Interviewer: What is the target?

Designer: It is a protein from an Anaerolineae bacterium that contains an NADH:ubiquinone oxidoreductase 30 kDa subunit domain.

Interviewer: The target sequence is: MPARTLLKKLKEALGEHIGQAWVPRPHRAFFTVKREELHDVVEALVKRFDIRHLSTITGVDTGEEIELLYHFWDRDVCFTVKITLPHHQPRIKTLTDIVPGALFYEREVHDLLGVEFEEHPDLSPLVLPEGWEDGHPLLKDWSPPEEN

The starting minibinder, 74 residues long, is: MKKKIIKILRIIYIFIRLIFRLIEIFDYYEDRGDGDDDDDEDFEDFDEDEAFELLKQQFKNIIYVFKKKIKKLK

Modelled complex:
């Protein structure tokens, strides 16, 4: 199973930083990382394992936390690094200094969920229209203004 | 006229990309529910019906934002 082999190598190199992990399919893996350690982990993925392809960042507001899913691609394996942020303090360091492809993905997450990406060069609106004042539409409690 | 069409196509592209992100979230929660693995404990159970209803609401909200974005082009 290619994903299990990759995960085993990552655990050997990064063990302290890798929390829960699972491999639901031969080419799909997941593991958790604490938000304050994500930048170091991703730097190691890029520099030590030559894993440079971040395909997207997705976020989910579960009510108490915001979960961020960083989807990386290594050859034929897609693995996801999961981060949780407290809903009242949704802040994390940008990855744009080591993965330039994160630039627009982080803007989208900021627009839609209100996550603050510290040191991001430009968090101006990407998805939301200019002059938007109606909050972040992918937050769990958000409704279009007409429904309120 | 050609500039307006290009702007609309870019917005459509962004919308399509957001829809794919919702599909990825749904796939993530399906895979999370498959608990057993060799050396891993199950993640906290997540109600798939609740996840589906959340994603339906998010899809509706994305459509609302898309309509507002298109309207601002006019």
């Amino acid at each position: 199973m290619p994903a299990r082999t990759l995960l085993k190598k990552l655990k050997e190199a990064l063990g302290e930083h890798i929390g829960q992990a699972w491999v639901p399919r031969p080419h799909r893996a997941f593991f958790t990382v604490k938000r304050e350690e994500l930048h170091d982990v991703v730097e190691a993925l890029v520099k030590r394992f030559d894993i440079r392809h971040l395909s997207t960042i997705t976020g989910v507001d579960t009510g108490e936390e915001i979960e961020l899913l960083y989807h990386f691609w290594d050859r034929d394996v897609c693995f996801t690094v999961k981060i949780t942020l407290p809903h009242h303090q949704p802040r994390i360091k940008t990855l744009t200094d080591i993965v330039p492809g994160a630039l627009f993905y982080e803007r989208e997450v900021h627009d839609l969920l209100g996550v603050e990406f510290e040191e991001h060069p430009d968090l101006s609106p990407l998805v939301l229209p200019e002059g938007w004042e109606d909050g972040h539409p992918l937050l769990k409690d958000w409704s279009p203004p007409e429904e309120n | 006229m050609k500039k307006k069409i290009i702007k609309i196509l870019r917005i459509i592209y962004i919308f399509i990309r957001l829809i794919f992100r919702l599909i990825e979230i749904f796939d993530y929660y399906e895979d999370r529910g498959d608990g057993d693995d060799d050396d891993d404990e199950d993640f906290e159970d997540f109600d798939e019906d609740e996840a589906f209803e959340l994603l339906k609401q998010q899809f509706k909200n994305i459509i609302y934002v898309f309509k507002k974005k298109i309207k601002k082009l006019k």

Where is the site?

Designer: It spans target strands bearing F30, T58 and V60, a helix bearing E108, and loops from L126 to P145. The binder's first helix meets mainly the strands and E108, and its second helix follows the loops. Every structure and binding effect here comes from computation, not experiment.

Interviewer: What is the verdict on Y to E at position 29 with D to R at 31?

Designer: Detrimental, by prediction. The binder's Y29 loses target V60 and E67, and glutamate finds no stable partner. Arginine at 31 reaches target Q20 and W22, but gives up the salt bridge to R25 and sits near the positive K82. The whole binder shifts, and either substitution could be responsible.

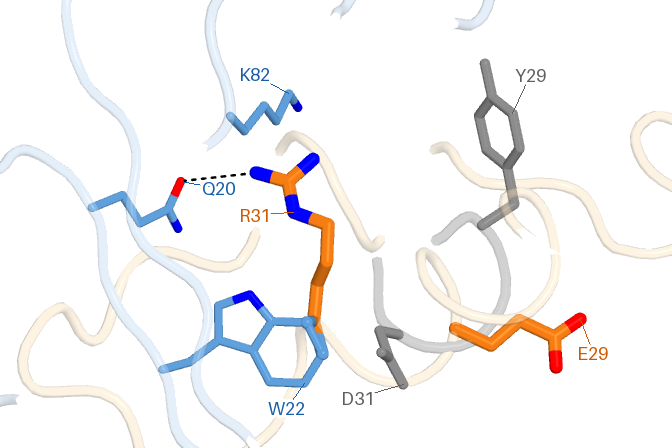
D to R at 31 and Y to E at 29 near target Q20, W22 and K82, with the old binder laid onto the new pose, old side chains gray, new ones orange and target residues blue. Only one of the repeated predictions is pictured each time, with dashes for its possible hydrogen bonds; the text goes by what most predictions agree on, which may be fewer bonds.

Interviewer: Does the binder bind better with N to D at position 61?

Designer: No, the prediction is about the same. Aspartate still rests against target P137 and W142 but loses asparagine's hydrogen bond to the P137 backbone, apparently at little cost.

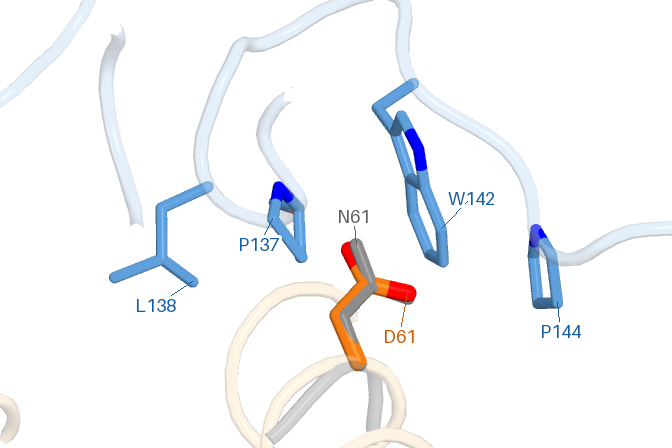
N to D at 61, with target P137, L138, W142 and P144.

Interviewer: What effect is expected from N to Y at position 61?

Designer: Essentially none. Tyrosine touches target P137 but loses that same hydrogen bond and the W142 contact. Elsewhere, bonds to target E67 disappear while a salt bridge to K140 forms. We keep asparagine.

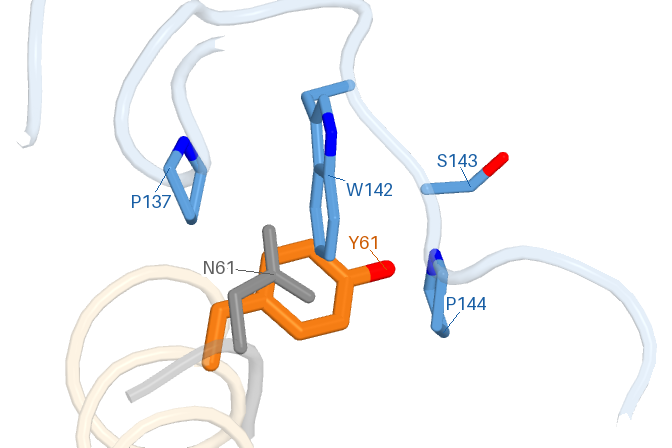
N to Y at 61, with target P137, W142, S143 and P144.

Interviewer: Which binds more tightly, the current lead or a mutant with R to A at position 21 and E to Y at 24?

Designer: The mutant, as modelled, so both substitutions carry forward. In the first helix, alanine largely gives up arginine's contact with target T58, while tyrosine settles against T56 and H71, which glutamate only grazes. The binder's D27 also gains salt bridges to target R25 and R28. The ring plausibly covers this strand surface better, though its effect isn't isolated.

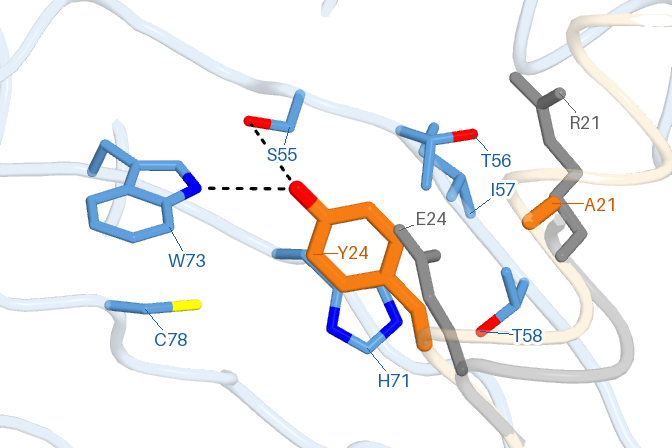
E to Y at 24 and R to A at 21, with target T56, T58, H71 and neighbours.

Interviewer: Your verdict on Y to F at position 28 with F to M at 43?

Designer: Predicted to be detrimental. Phenylalanine keeps the contacts with target W22, F30, L69 and K82, but has no hydroxyl to hydrogen-bond to K82. Binder position 43, in a loop, only skims the target either way. I suspect the hydroxyl, though the pair leaves that open.

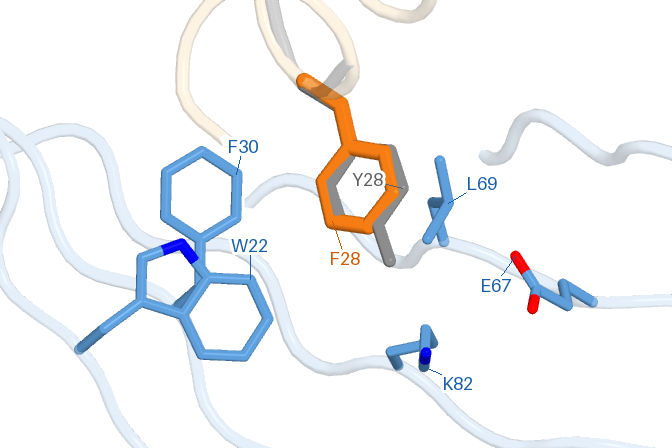
Y to F at 28, with target W22, F30, E67, L69 and K82.

Interviewer: Is binding better with Y to V at position 28?

Designer: No, it is computed to be worse. Valine keeps target F30 and L69 but loses W22 and K82, hydrogen bond included. This single substitution suggests that a small hydrophobic side chain cannot replace tyrosine's reach and polar tip.

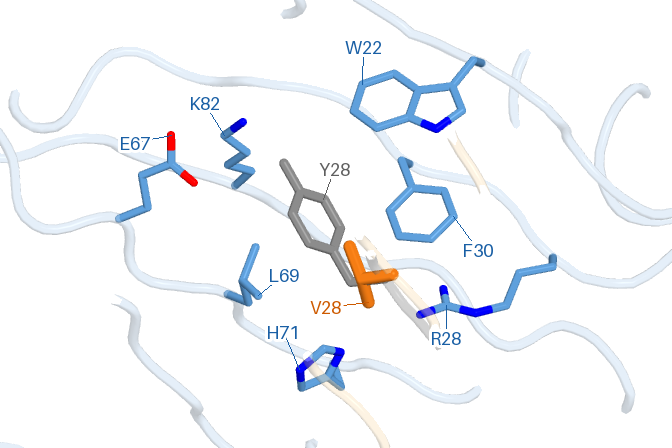
Y to V at 28, with target W22, F30, L69, K82 and neighbours.

Interviewer: What should we expect from R to L at position 32?

Designer: No real change in predicted binding. Leucine trades the salt bridge with target E67 for contact with W22, and removes a positive charge near target K82. Those effects may cancel. Arginine stays.

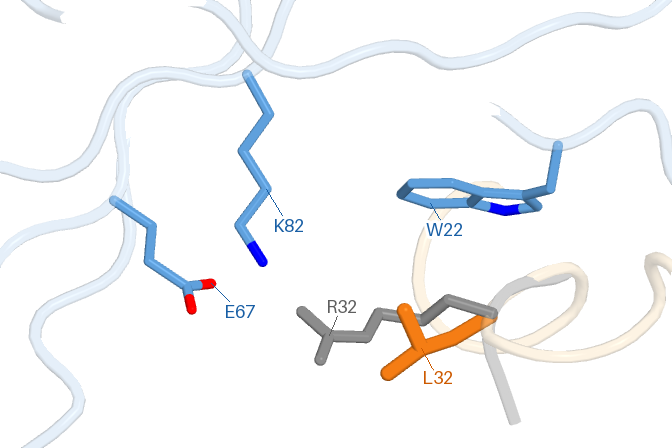
R to L at 32, with target W22, E67 and K82.

Interviewer: Compare N to K at position 61 with the current lead. Which binds more tightly?

Designer: The mutant is predicted to, and it becomes the current lead. Asparagine hydrogen-bonds to the backbone of target P137; lysine extends this to L139 and W142 while lying against L138 and W142. Its long chain and amine probably suit the loop's carbonyl oxygens in a way that aspartate and tyrosine do not.

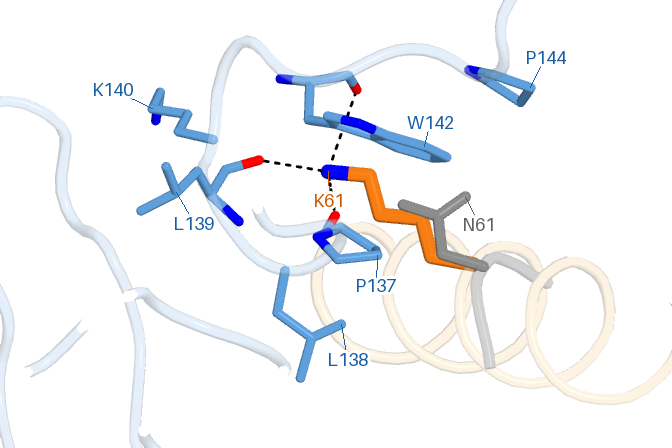
N to K at 61, with target P137, L138, L139, W142 and neighbours.

Interviewer: And the verdict on L to R at position 18 with Y to R at 24?

Designer: Detrimental in the prediction. Arginine at 18 gains a salt bridge to target E108 and a hydrogen bond to the I57 backbone, but abandons L112 and V127. Arginine at 24 bonds to target S55 and keeps H71, but loses T56. The new polar bonds apparently don't repay the lost packing.

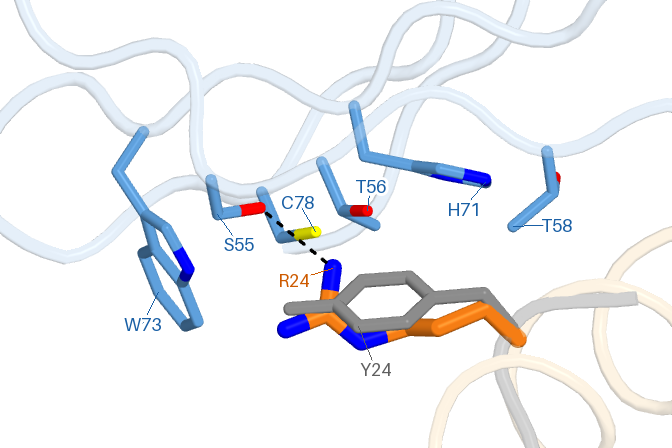
Y to R at 24, with target S55, T56, H71 and neighbours.

Interviewer: Does binding improve with R to I at position 17 and D to S at 27?

Designer: No, it is modelled as worse. The binder's R17 forms a salt bridge with target E108, hydrogen-bonds to T56 and lies against F104 and Y105, whereas isoleucine hardly reaches the surface. Serine loses the salt bridges to target R25 and R28. Both substitutions remove charge pairing, so either may contribute.

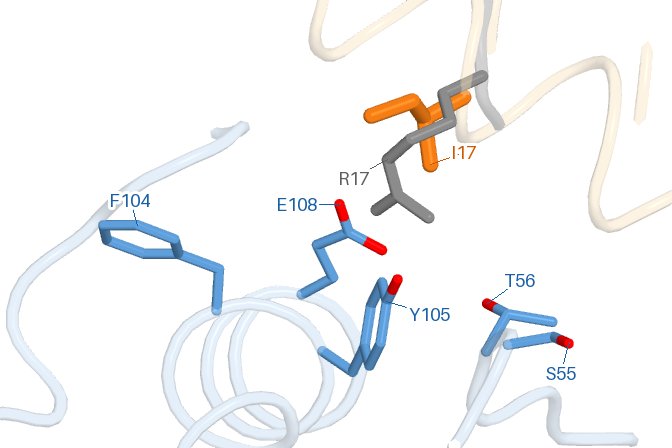
R to I at 17, with target T56, F104, Y105, E108 and S55.

Interviewer: What is the expected effect of V to F at position 65 with K to E at 72?

Designer: Binding is expected to fall sharply. Phenylalanine adds target L112 and W132 to valine's contacts, but the binder's F15 and L18 lose target V127, so the ring may crowd the first helix. Glutamate at 72 bonds to the backbone of target E130 yet brings like charges together. I can't separate the two effects.

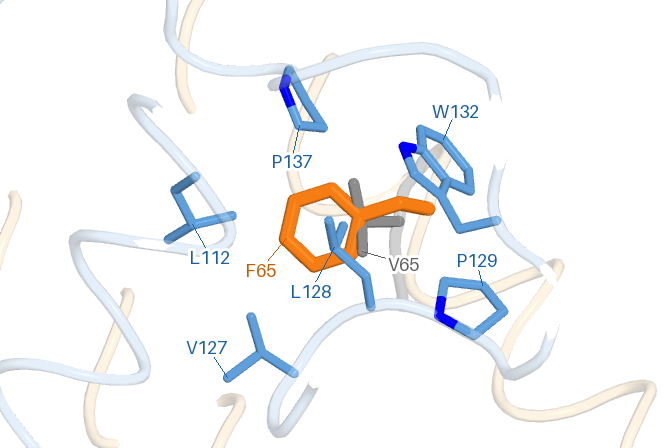
V to F at 65, with target L112, V127, L128, W132 and neighbours.

Interviewer: Which binds more tightly, the current lead or a mutant with K to I at position 61 and K to Y at 69?

Designer: The current lead, by a wide predicted margin. Isoleucine touches the target's P137 to W142 loop, but its side chain cannot donate hydrogen bonds. Tyrosine at 69 replaces bonds to the backbone of target L126 and L128 with one to V127. Losing both amines likely weakens the hold on these loops.

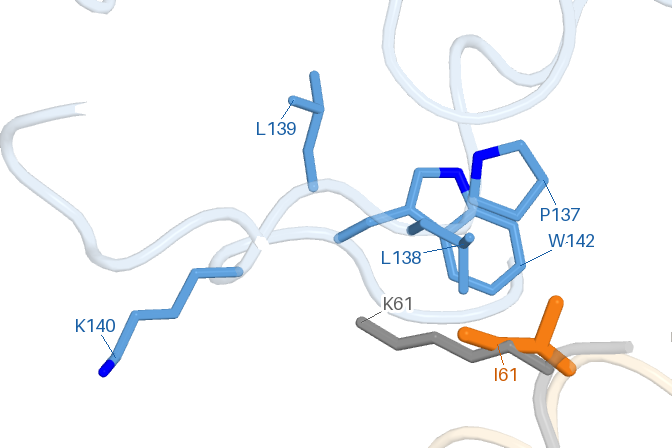
K to I at 61, with target P137 through K140 and W142.

Interviewer: How do you judge Y to N at position 29 with Q to E at 58?

Designer: Detrimental, as computed. Asparagine loses tyrosine's hydrogen bond to target E67 and makes no lasting contact, although the binder's Y28 and R32 pick up E67. Glutamate touches target L138 just as glutamine does. The contacts don't clearly explain the decline.

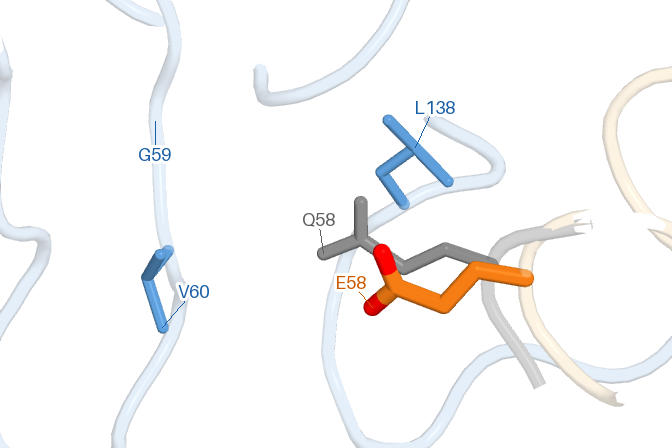
Q to E at 58, with target G59, V60 and L138.

Interviewer: Is binding any better with R to K at position 32?

Designer: No, about the same by prediction, so arginine remains. In the current lead it only brushes target W22, and lysine makes somewhat firmer contact. Together with the leucine result, this suggests a tolerant position.

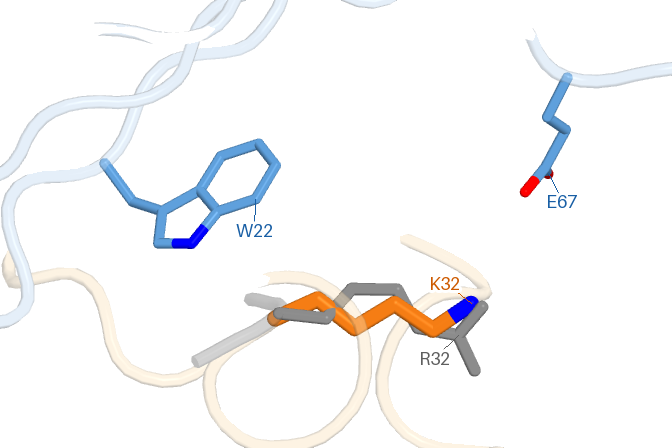
R to K at 32, with target W22 and E67.

Interviewer: What do you expect from K to R at position 69?

Designer: Weaker predicted binding. Arginine hydrogen-bonds to the backbone of target L126, V127 and L128, but loses lysine's packing along V127 to P129. The binder's L18 also loses target L112. The charge is unchanged, so lysine's slimmer shape probably matters.

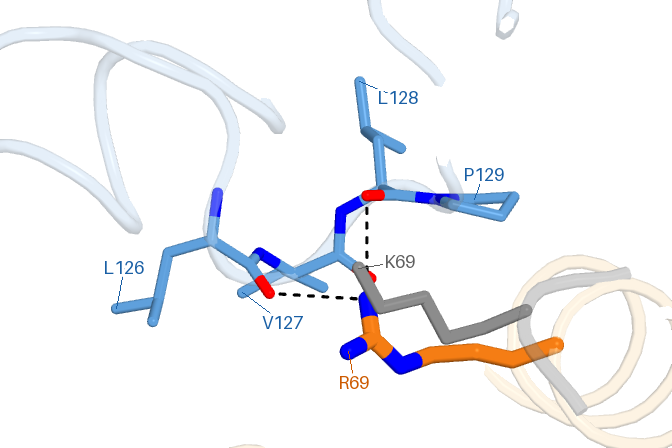
K to R at 69, with target L126, V127, L128 and P129.

Interviewer: Compare the current lead with a mutant carrying Y to R at position 28 and Y to F at 64. Which binds more tightly?

Designer: The current lead, in the model. Arginine gains a salt bridge to target E67, but leaves W22, F30 and L69 and puts positive charge near K82. Phenylalanine at 64 keeps tyrosine's contacts with target W132, W142, P144 and P145, making position 28 the likelier cause.

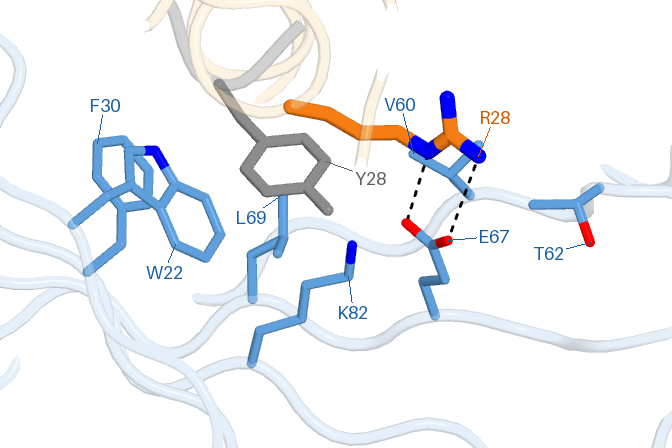
Y to R at 28, with target F30, V60, E67, K82 and neighbours.

Interviewer: What is the verdict on I to L at position 14 with L to Y at 54?

Designer: Predicted to be beneficial, and both carry forward. Leucine at 14 keeps target L126 but loses F104. Tyrosine at 54, in the second helix, keeps target V60 and adds a hydrogen bond to the backbone of target D61. That bond may help, though neither substitution appears alone.

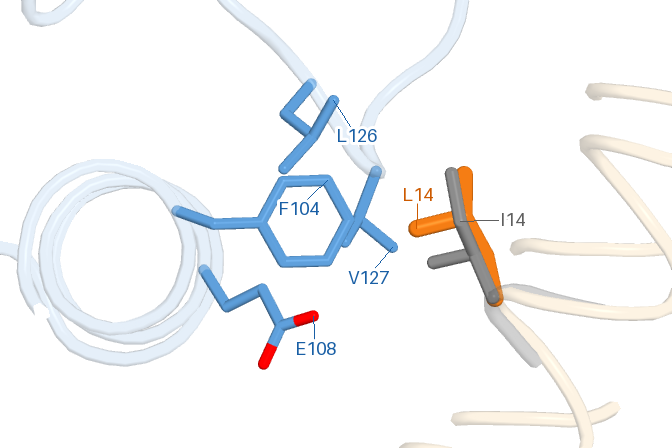
I to L at 14, with target F104, E108, L126 and V127.

Interviewer: Does the binder do better with Y to H at position 24 and D to G at 27?

Designer: No, binding is predicted to be worse. Histidine retains target T56 and H71, but glycine loses the salt bridges to target R25 and R28 and may loosen the helix. That points toward position 27, without proving it.

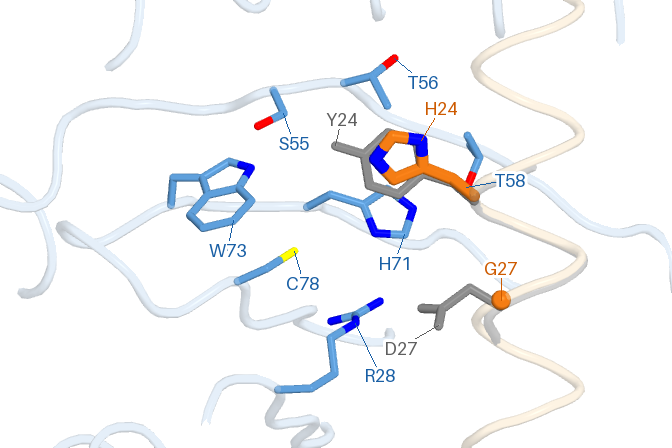
Y to H at 24 and D to G at 27, with target R28, T56, H71 and neighbours.

Interviewer: Which design is best overall?

Designer: The one combining R to A at 21, E to Y at 24, N to K at 61, I to L at 14 and L to Y at 54. It is predicted to bind far better than the start, with a confidently modelled interface.

Its sequence is: MKKKIIKILRIIYLFIRLIFALIYIFDYYEDRGDGDDDDDEDFEDFDEDEAFEYLKQQFKKIIYVFKKKIKKLK

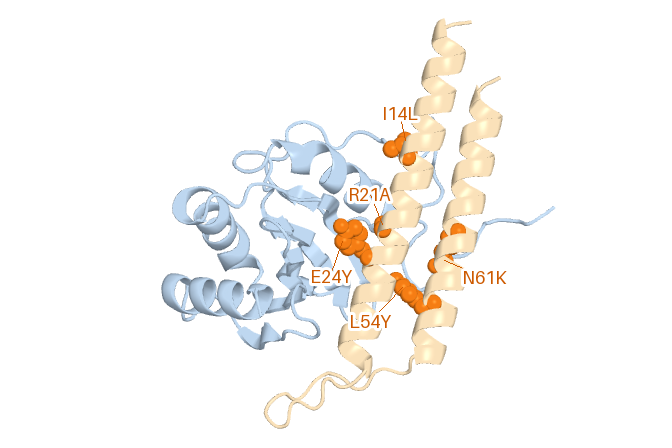
The final complex, with the target pale blue, the binder pale orange and side chains that differ from the start as orange spheres.

Interviewer: What does this target want from a binder?

Designer: On the binder's first helix, the predictions favor tyrosine at 28, with its ring against target F30 and L69 and its hydroxyl near K82. They also favor tyrosine at 24 over target T56 and H71, and leucine at 18 against L112 and V127. Charges complement the target, with binder R17 facing E108 and binder D27 and D31 facing the arginine patch around R25. Position 32 is flexible.

On the second helix, they favor lysines at 61 and 69 that hydrogen-bond to the target's loop backbone, tyrosine at 54 by target V60, an aromatic ring at 64 against W132 and W142, and compact valine at 65. Of these preferences, those at 28, 61 and 69 are firmest because they rest on single substitutions.

The predictions argue against shrinking binder Y28, stripping the charges at 17 and 27, trading hydrophobic packing for arginine's polar bonds, and adding bulk beside target V127.